# Designing a nanobody against a RelE/ParE family toxin

The target is a type II toxin-antitoxin system RelE/ParE family toxin from the Bacteroidota/Chlorobiota group.

Target sequence: MATIYWSDLAKKDYWNNIDYLLEEWTVVEASNFIERVDEYLNIISKKPKTFLNTKYKNVHAVPVIPQITLFYRIIDKKNIELVRFWNNAKNPNSFHF

Starting nanobody, numbered sequentially along its chain: QVQLQESGGGLVQAGGSLRLSCAASGRTSLPFDMGWFRQAPGKEREFVAAIRWTGGSTNYADSVKGRFTISRDNAKNTVYLQMNSLKPEDTAVYYCAADYFPGGGGDYDYWGQGTQVTVSS

Predicted structure:
Amino acid sequence: MATIYWSDLAKKDYWNNIDYLLEEWTVVEASNFIERVDEYLNIISKKPKTFLNTKYKNVHAVPVIPQITLFYRIIDKKNIELVRFWNNAKNPNSFHF
Amino acid sequence: QVQLQESGGGLVQAGGSLRLSCAASGRTSLPFDMGWFRQAPGKEREFVAAIRWTGGSTNYADSVKGRFTISRDNAKNTVYLQMNSLKPEDTAVYYCAADYFPGGGGDYDYWGQGTQVTVSS
Repeated sequence: MATIYWSDLAKKDYWNNIDYLLEEWTVVEASNFIERVDEYLNIISKKPKTFLNTKYKNVHAVPVIPQITLFYRIIDKKNIELVRFWNNAKNPNSFHF
Repeated sequence: QVQLQESGGGLVQAGGSLRLSCAASGRTSLPFDMGWFRQAPGKEREFVAAIRWTGGSTNYADSVKGRFTISRDNAKNTVYLQMNSLKPEDTAVYYCAADYFPGGGGDYDYWGQGTQVTVSS
């Protein structure tokens, strides 16, 4: 199993997305997001290449809920970095990492 | 910011019971995982118990299994540690800790101030 590391940007995104879900949706949606992230990180730690390969080197993407997409980077066989939790409603031109 | 505040510590006789509380407040009250740790004088801080906020899965140190129970109250954003059959070796400062990020494996970023538990023989 690979170790999951949270970048500072991923941590900030995670907090901001929970706030978004609490404000614009419900506490149920926020709780579901937390559970879905845990589920996907378990899959990723066991099989890092499972989800969509992006145009960025070693970066993969998965919608953990319809509103929010996780971007992660495979550092090596034992190490994975979470890069972003992108809110799909945001302008894609502002996407950076 | 996340703030954690412990309460419920005190002096208790061996064989007695005590319930600790930890209230989480701040920007969000939805941690991934909350835990209790303890530190006796001259010893390293050790894990006691943890509970996942969503789903409710629990985990205990071997030294407390069957005697301690961790639980939560979502309405109060509070986690509890029910300590039964207390022994003098349970004497320590008990700390509440929160992990807000799944997959971190015991990487607790937020800590309370601690509450003293003293078990007399």

Every structure and every effect on binding described here comes from computer prediction, and none was measured.

## CDR1 and CDR2 at the target's D38

The first trial combined F32→L and R52→Q. In the starting nanobody, the first template, F32 lay against the target's D38 and R52 formed a salt bridge with it. The affinity prediction was a steep decline from the template. The variant could not be placed reliably on the target. Losing either the ring or the positive charge could explain this, but the pair did not separate them.

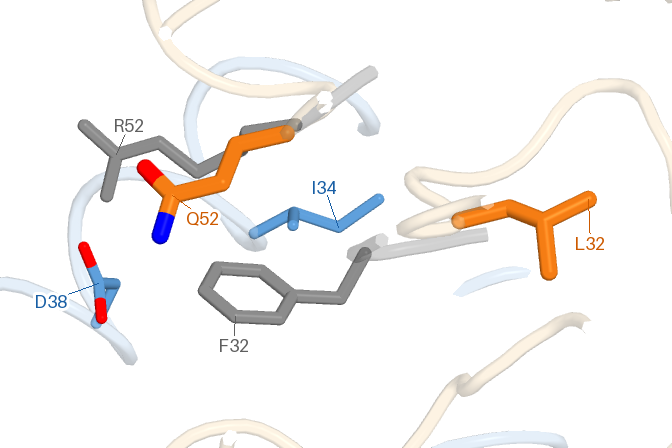
F32→L and R52→Q overlaid on the template's pose near the target's I34 and D38, with old side chains in gray, new ones in orange and target residues in blue. Each close-up shows one of several predicted models, with close polar atoms joined by dashes; the description keeps to bonds found in a majority of the models.

## CDR3 between the target's W6 and W15

Next came P102→D. The binder's proline nestled against the target's W6, Y14, V37 and D38, and its backbone made a hydrogen bond to W6. Binding was predicted to be badly impaired, and no dependable pose emerged. Aspartate would bring a negative charge into a largely nonpolar site beside the target's acidic D38, and would give up proline's rigidity.

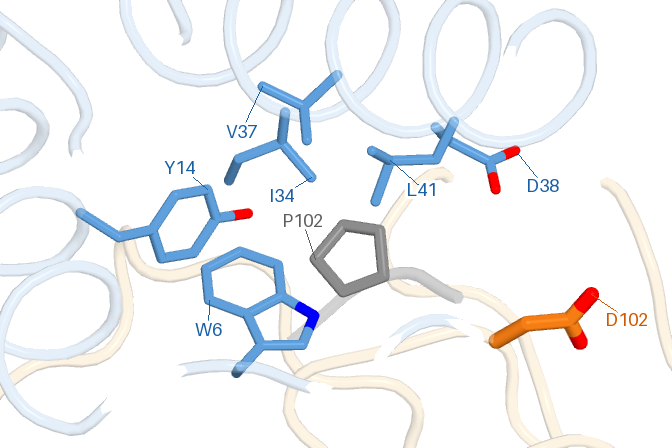
P102→D overlaid on the template's pose, among the target's W6, Y14, I34, V37, D38 and L41.

P102→W put a large aromatic ring in the same spot. Modelled binding was far worse than the template's, again with an uncertain pose. A hydrophobic side chain was evidently not enough, and tryptophan may be too big for the space.

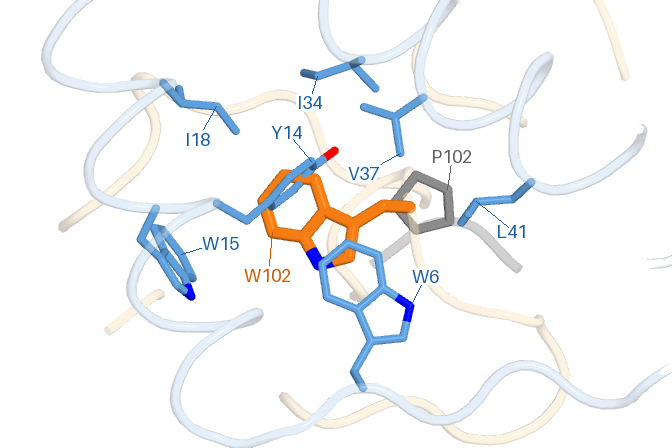
P102→W overlaid on the template's pose, among the target's W6, Y14, W15, I18, I34, V37 and L41.

The P102→Y variant was built from the same template. It was predicted to be the much weaker binder and had no settled position on the target. All three replacements removed the ring that restrains the backbone, so proline probably both fits this site and shapes the loop for its hydrogen bond.

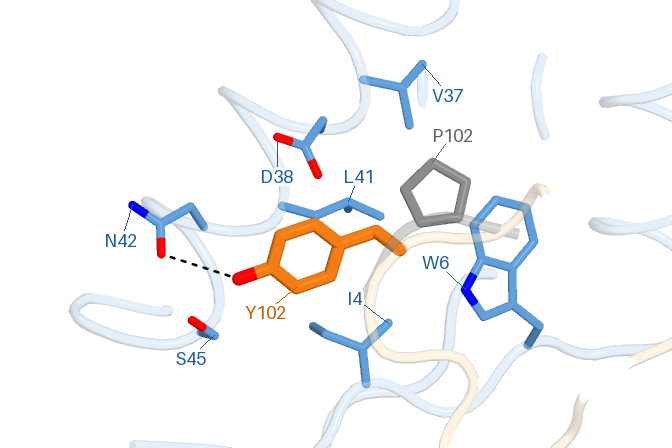
P102→Y with the target's I4, W6, V37, D38, L41, N42 and S45.

Y100→W enlarged a binder ring that rested on the target's W15. The change decreased predicted affinity and left the pose in doubt. Aromatic character alone did not seem to suffice, perhaps because the broader ring sits differently against W15.

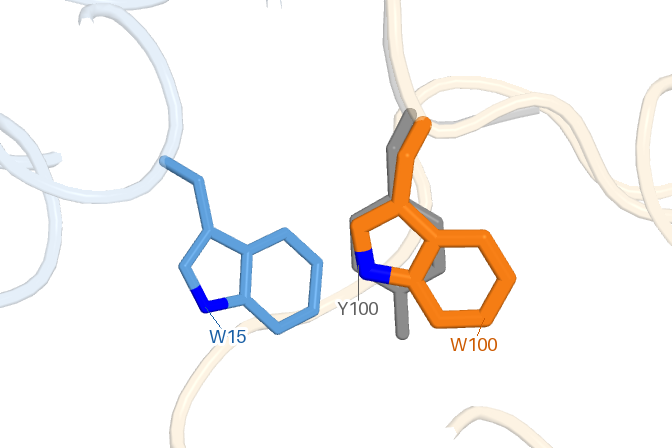
Y100→W beside the target's W15.

## CDR1 on the target's helices

L30→I altered a binder residue that touched the target's L22 and I34. The prediction was an improvement in affinity, and this variant became the template. I30 kept the target's I34 and traded L22 for W15, while the binder's P102 lost contact with the target's V37. Isoleucine is similarly greasy but branches closer to the backbone, which may suit this patch, though the exchange of contacts does not by itself explain the gain.

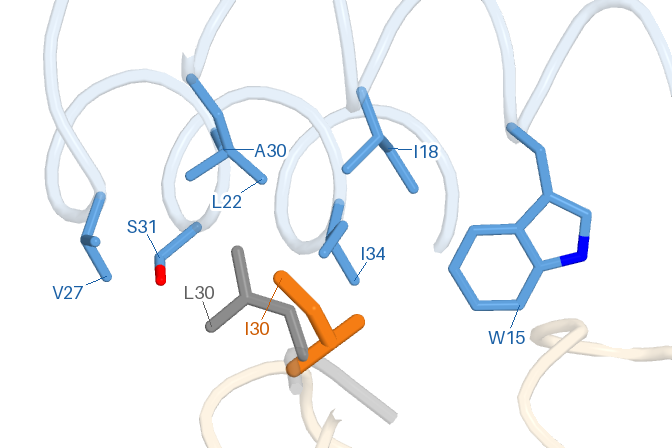
L30→I among the target's W15, I18, L22, V27, A30, S31 and I34.

## CDR3's aromatics and glycines

Y100→I replaced the binder's ring on the target's W15 with a branched aliphatic side chain. Computed binding was severely impaired, with no trustworthy pose. Together with the tryptophan result, this suggests that the site favors a flat ring of about tyrosine's size.

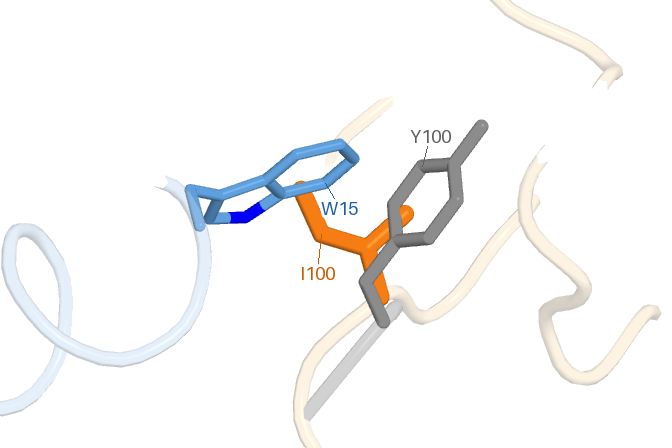
Y100→I beside the target's W15.

The next trial paired F101→I with G103→S. The binder's F101 lay against the target's W6, K11, Y14 and W15, while G103 only grazed the target's I4 and D38. Binding was expected to be much worse than the template's, and the variant could not be positioned with confidence. Removing a well-surrounded ring is a plausible cause, but so is constraining the glycine.

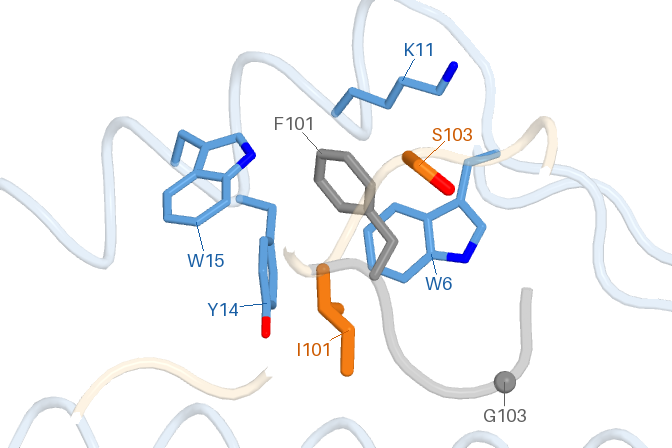
F101→I and G103→S with the target's W6, K11, Y14 and W15.

G104→S was made at a binder position that brushed the target's I4 and W6. The variant was predicted to bind neither more strongly nor more weakly, and the template was kept. Serine made the same faint contacts, so there appeared to be room for a small side chain but little for it to do.

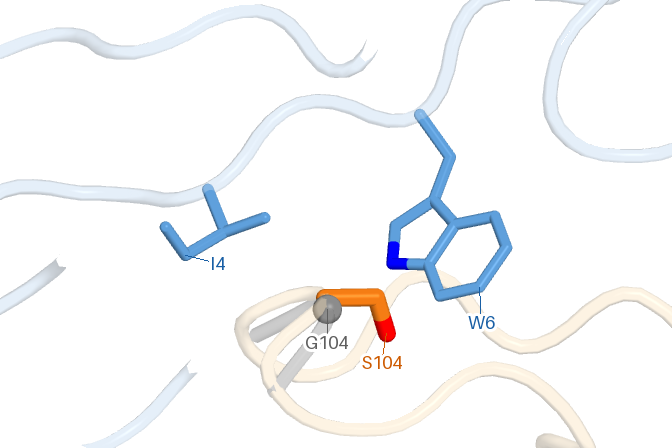
G104→S near the target's I4 and W6.

## CDR2 beside the target's I34

T54→I changed a binder residue with no consistent target contact. It greatly increased predicted affinity, and the variant became the template, carrying L30→I with it. I54 settled against the target's S31, I34 and E35. Swapping threonine's hydroxyl for a longer hydrocarbon branch probably let it cover exposed helix surface.

The rest of the interface shifted too. The binder's S29 met the target's W15, I30 left W15 and reached L22, and F32 gained the target's I34. A salt bridge between the binder's D107 and the target's K11 disappeared, so the benefit may reflect a broader reseating.

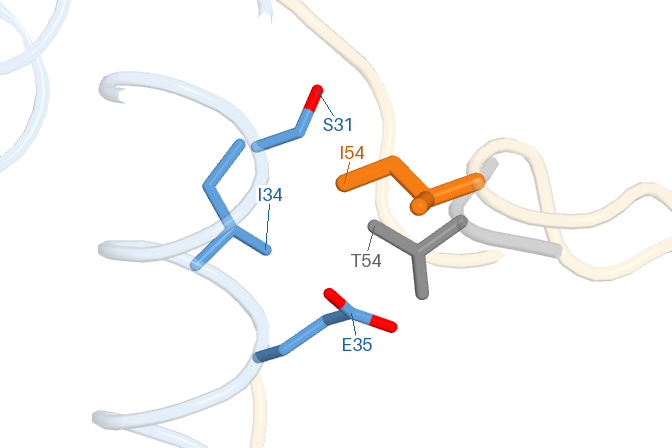
T54→I with the target's S31, I34 and E35, showing the earlier binder overlaid on the new pose.

## Across CDR1 and CDR3

I30→K and G103→Y were tried together. The binder's I30 now sat among the target's I18, L22 and I34, and G103 skimmed the target's I4, D38 and L41. Predicted affinity fell far below the template's, and no clear pose was found. A charge in a hydrophobic patch and a bulky ring in place of glycine could each be responsible.

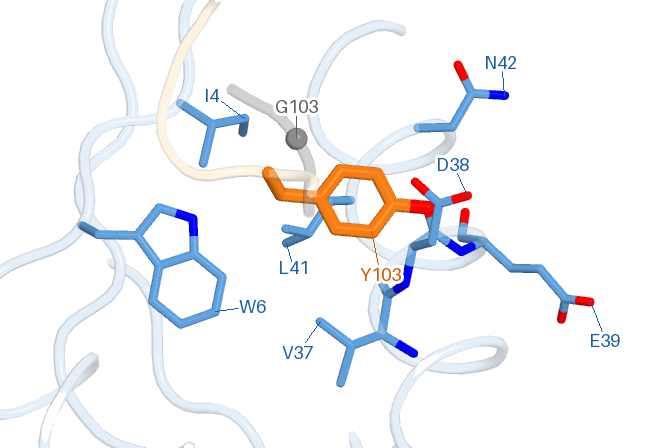
G103→Y overlaid on the template's pose, near the target's I4, W6, V37, D38, E39, L41 and N42.

Another trial joined R27→N with Y100→R. Both of the original binder residues leaned on the target's W15, and R27 also made a hydrogen bond to the target's N16 and a salt bridge with D19. Modelled binding was heavily impaired, and the placement was unreliable. Asparagine cannot form that salt bridge and arginine lacks tyrosine's ring, but their separate costs remained unknown.

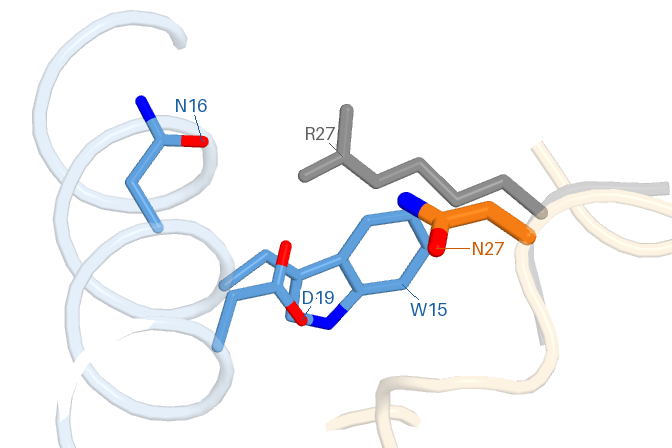
R27→N overlaid on the template's pose, beside the target's W15, N16 and D19.

G103→V tested on its own the binder glycine that lightly touched the target's I4, D38 and L41. Predicted binding was far worse than the template's, without a convincing pose. Glycine may be needed because space is tight or because the loop takes a turn that other residues resist. Either would also fit the paired trials with serine and tyrosine here.

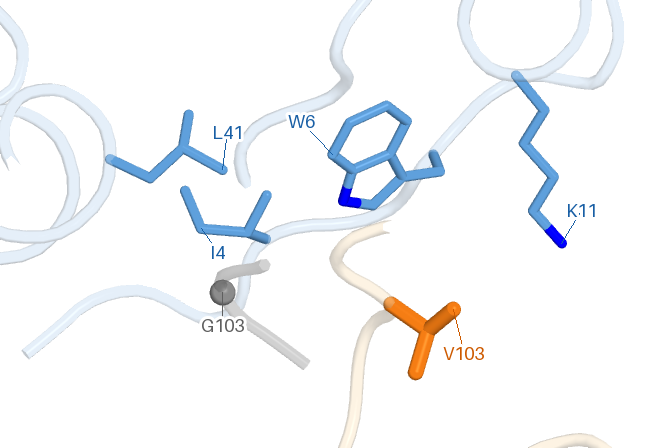
G103→V overlaid on the template's pose, near the target's I4, W6, K11 and L41.

R27→K exchanged one positive side chain for another where the binder met the target's W15, N16 and D19. The variant was predicted to bind about as well as the template, which stayed in place. Lysine preserved the W15 contact and the D19 salt bridge but lost the hydrogen bond to N16. Length and charge therefore seemed to matter more than that bond.

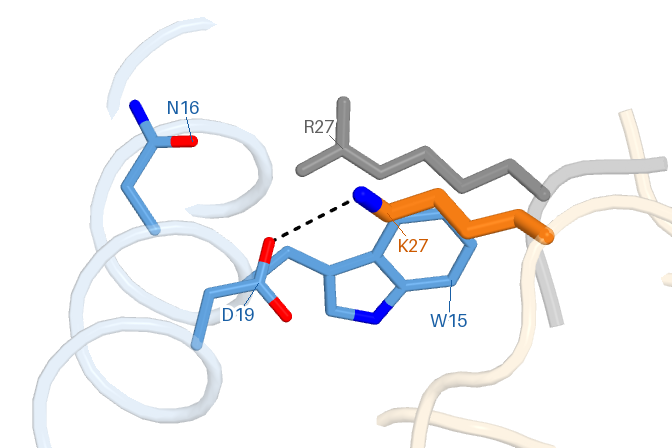
R27→K beside the target's W15, N16 and D19.

F101→L altered only the binder's ring among the target's W6, K11, Y14 and W15. The change sharply reduced computed affinity. Leucine still reached W6, K11 and Y14 but not W15, and the binder's S29 lost W15 as well. Phenylalanine's broad face probably spans this aromatic cluster in a way that a smaller aliphatic group cannot.

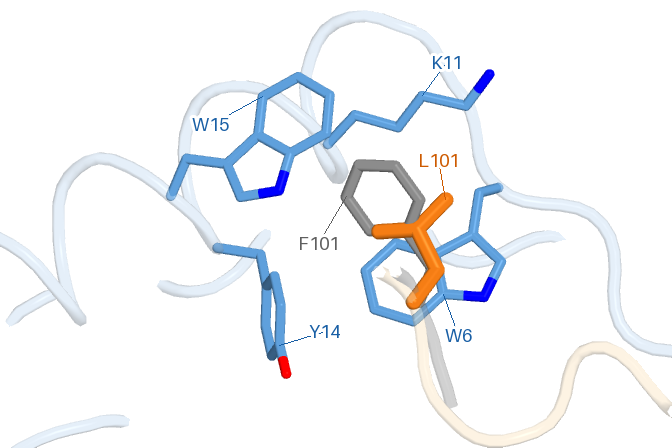
F101→L among the target's W6, K11, Y14 and W15.

F32→M replaced the binder's ring lying on the target's I34 and D38. The prediction was a large drop in affinity. Methionine made only glancing contact with D38, while the binder's I30 lost the target's I18 and I54 lost I34. A new salt bridge from the binder's D109 to the target's K11 did not compensate. The rigid ring likely helps seat the hydrophobic residues around it, a role leucine may also have failed to fill in the first trial.

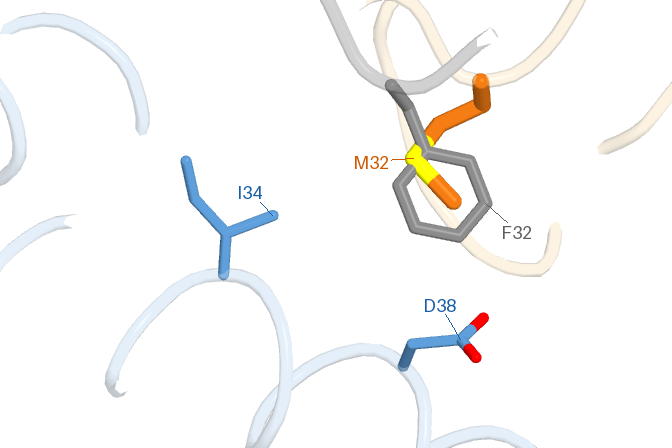
F32→M beside the target's I34 and D38.

## Around the target's W6 and K11

D33→V and G104→R changed two binder residues, neither of which kept a regular contact with the target in this template. Predicted binding improved, and both changes were carried forward. V33 still made no lasting contact, while R104 lay against the target's W6, close to the like charge of K11. Arginine can stack on a tryptophan ring, which may outweigh that repulsion. Valine could also have helped indirectly, so neither change can take the credit alone.

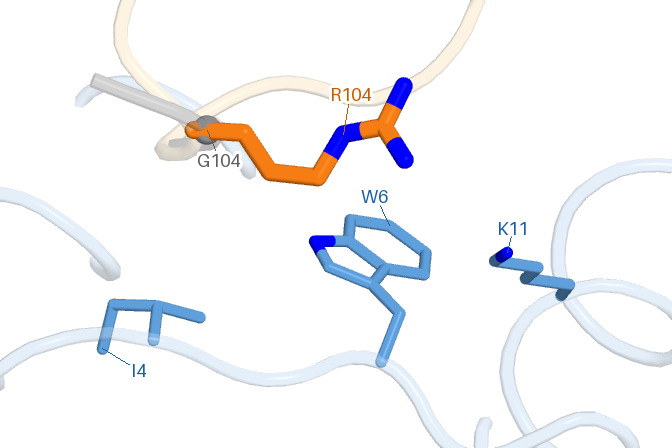
G104→R near the target's I4, W6 and K11.

F101→K placed a positive charge where the binder's ring met the target's W6, K11, Y14 and W15. Binding was predicted to be far worse than the template's, and the pose became uncertain. Like leucine and isoleucine, lysine offers no aromatic face, and its charge is probably unwelcome in this enclosed site beside the target's K11.

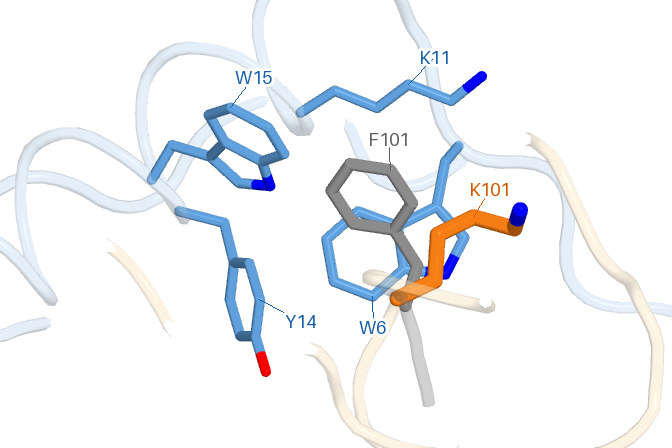
F101→K overlaid on the template's pose, among the target's W6, K11, Y14 and W15.

## What this target wants from a binder

The best design overall carried L30→I, D33→V, T54→I and G104→R. It was predicted to bind far better than the starting nanobody, with a confidently modelled interface.

Final sequence: QVQLQESGGGLVQAGGSLRLSCAASGRTSIPFVMGWFRQAPGKEREFVAAIRWIGGSTNYADSVKGRFTISRDNAKNTVYLQMNSLKPEDTAVYYCAADYFPGRGGDYDYWGQGTQVTVSS

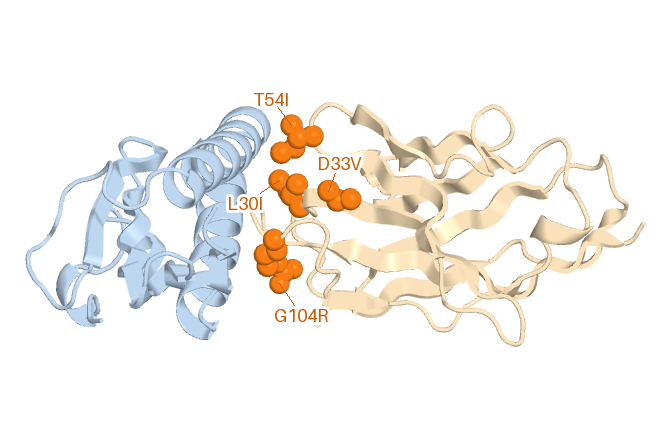
The whole final complex, with the target in pale blue, the binder in pale orange and the side chains that differ from the start as orange spheres.

The predictions favor keeping the binder's CDR3 core intact: tyrosine at 100 against the target's W15, phenylalanine at 101 among the target's W6, K11, Y14 and W15, proline at 102 with its backbone bond to W6, and glycine at 103. Binder position 104 is more permissive, accepting serine and, alongside V33, an arginine that reaches the target's W6.

Around the target's I34, they favor hydrophobic cover from the binder's I30, F32 and I54, with isoleucine at 54 giving the largest predicted gain. The target's D19 suits a long positive side chain at binder position 27, either arginine or lysine. The binder's R52 pairs with the target's D38 and seems worth keeping, although it was never changed alone.

The predictions argue against swapping the binder's rings at 32, 100 or 101 for nonaromatic side chains, enlarging 100, 102 or 103, and putting a charge at 101 or 102.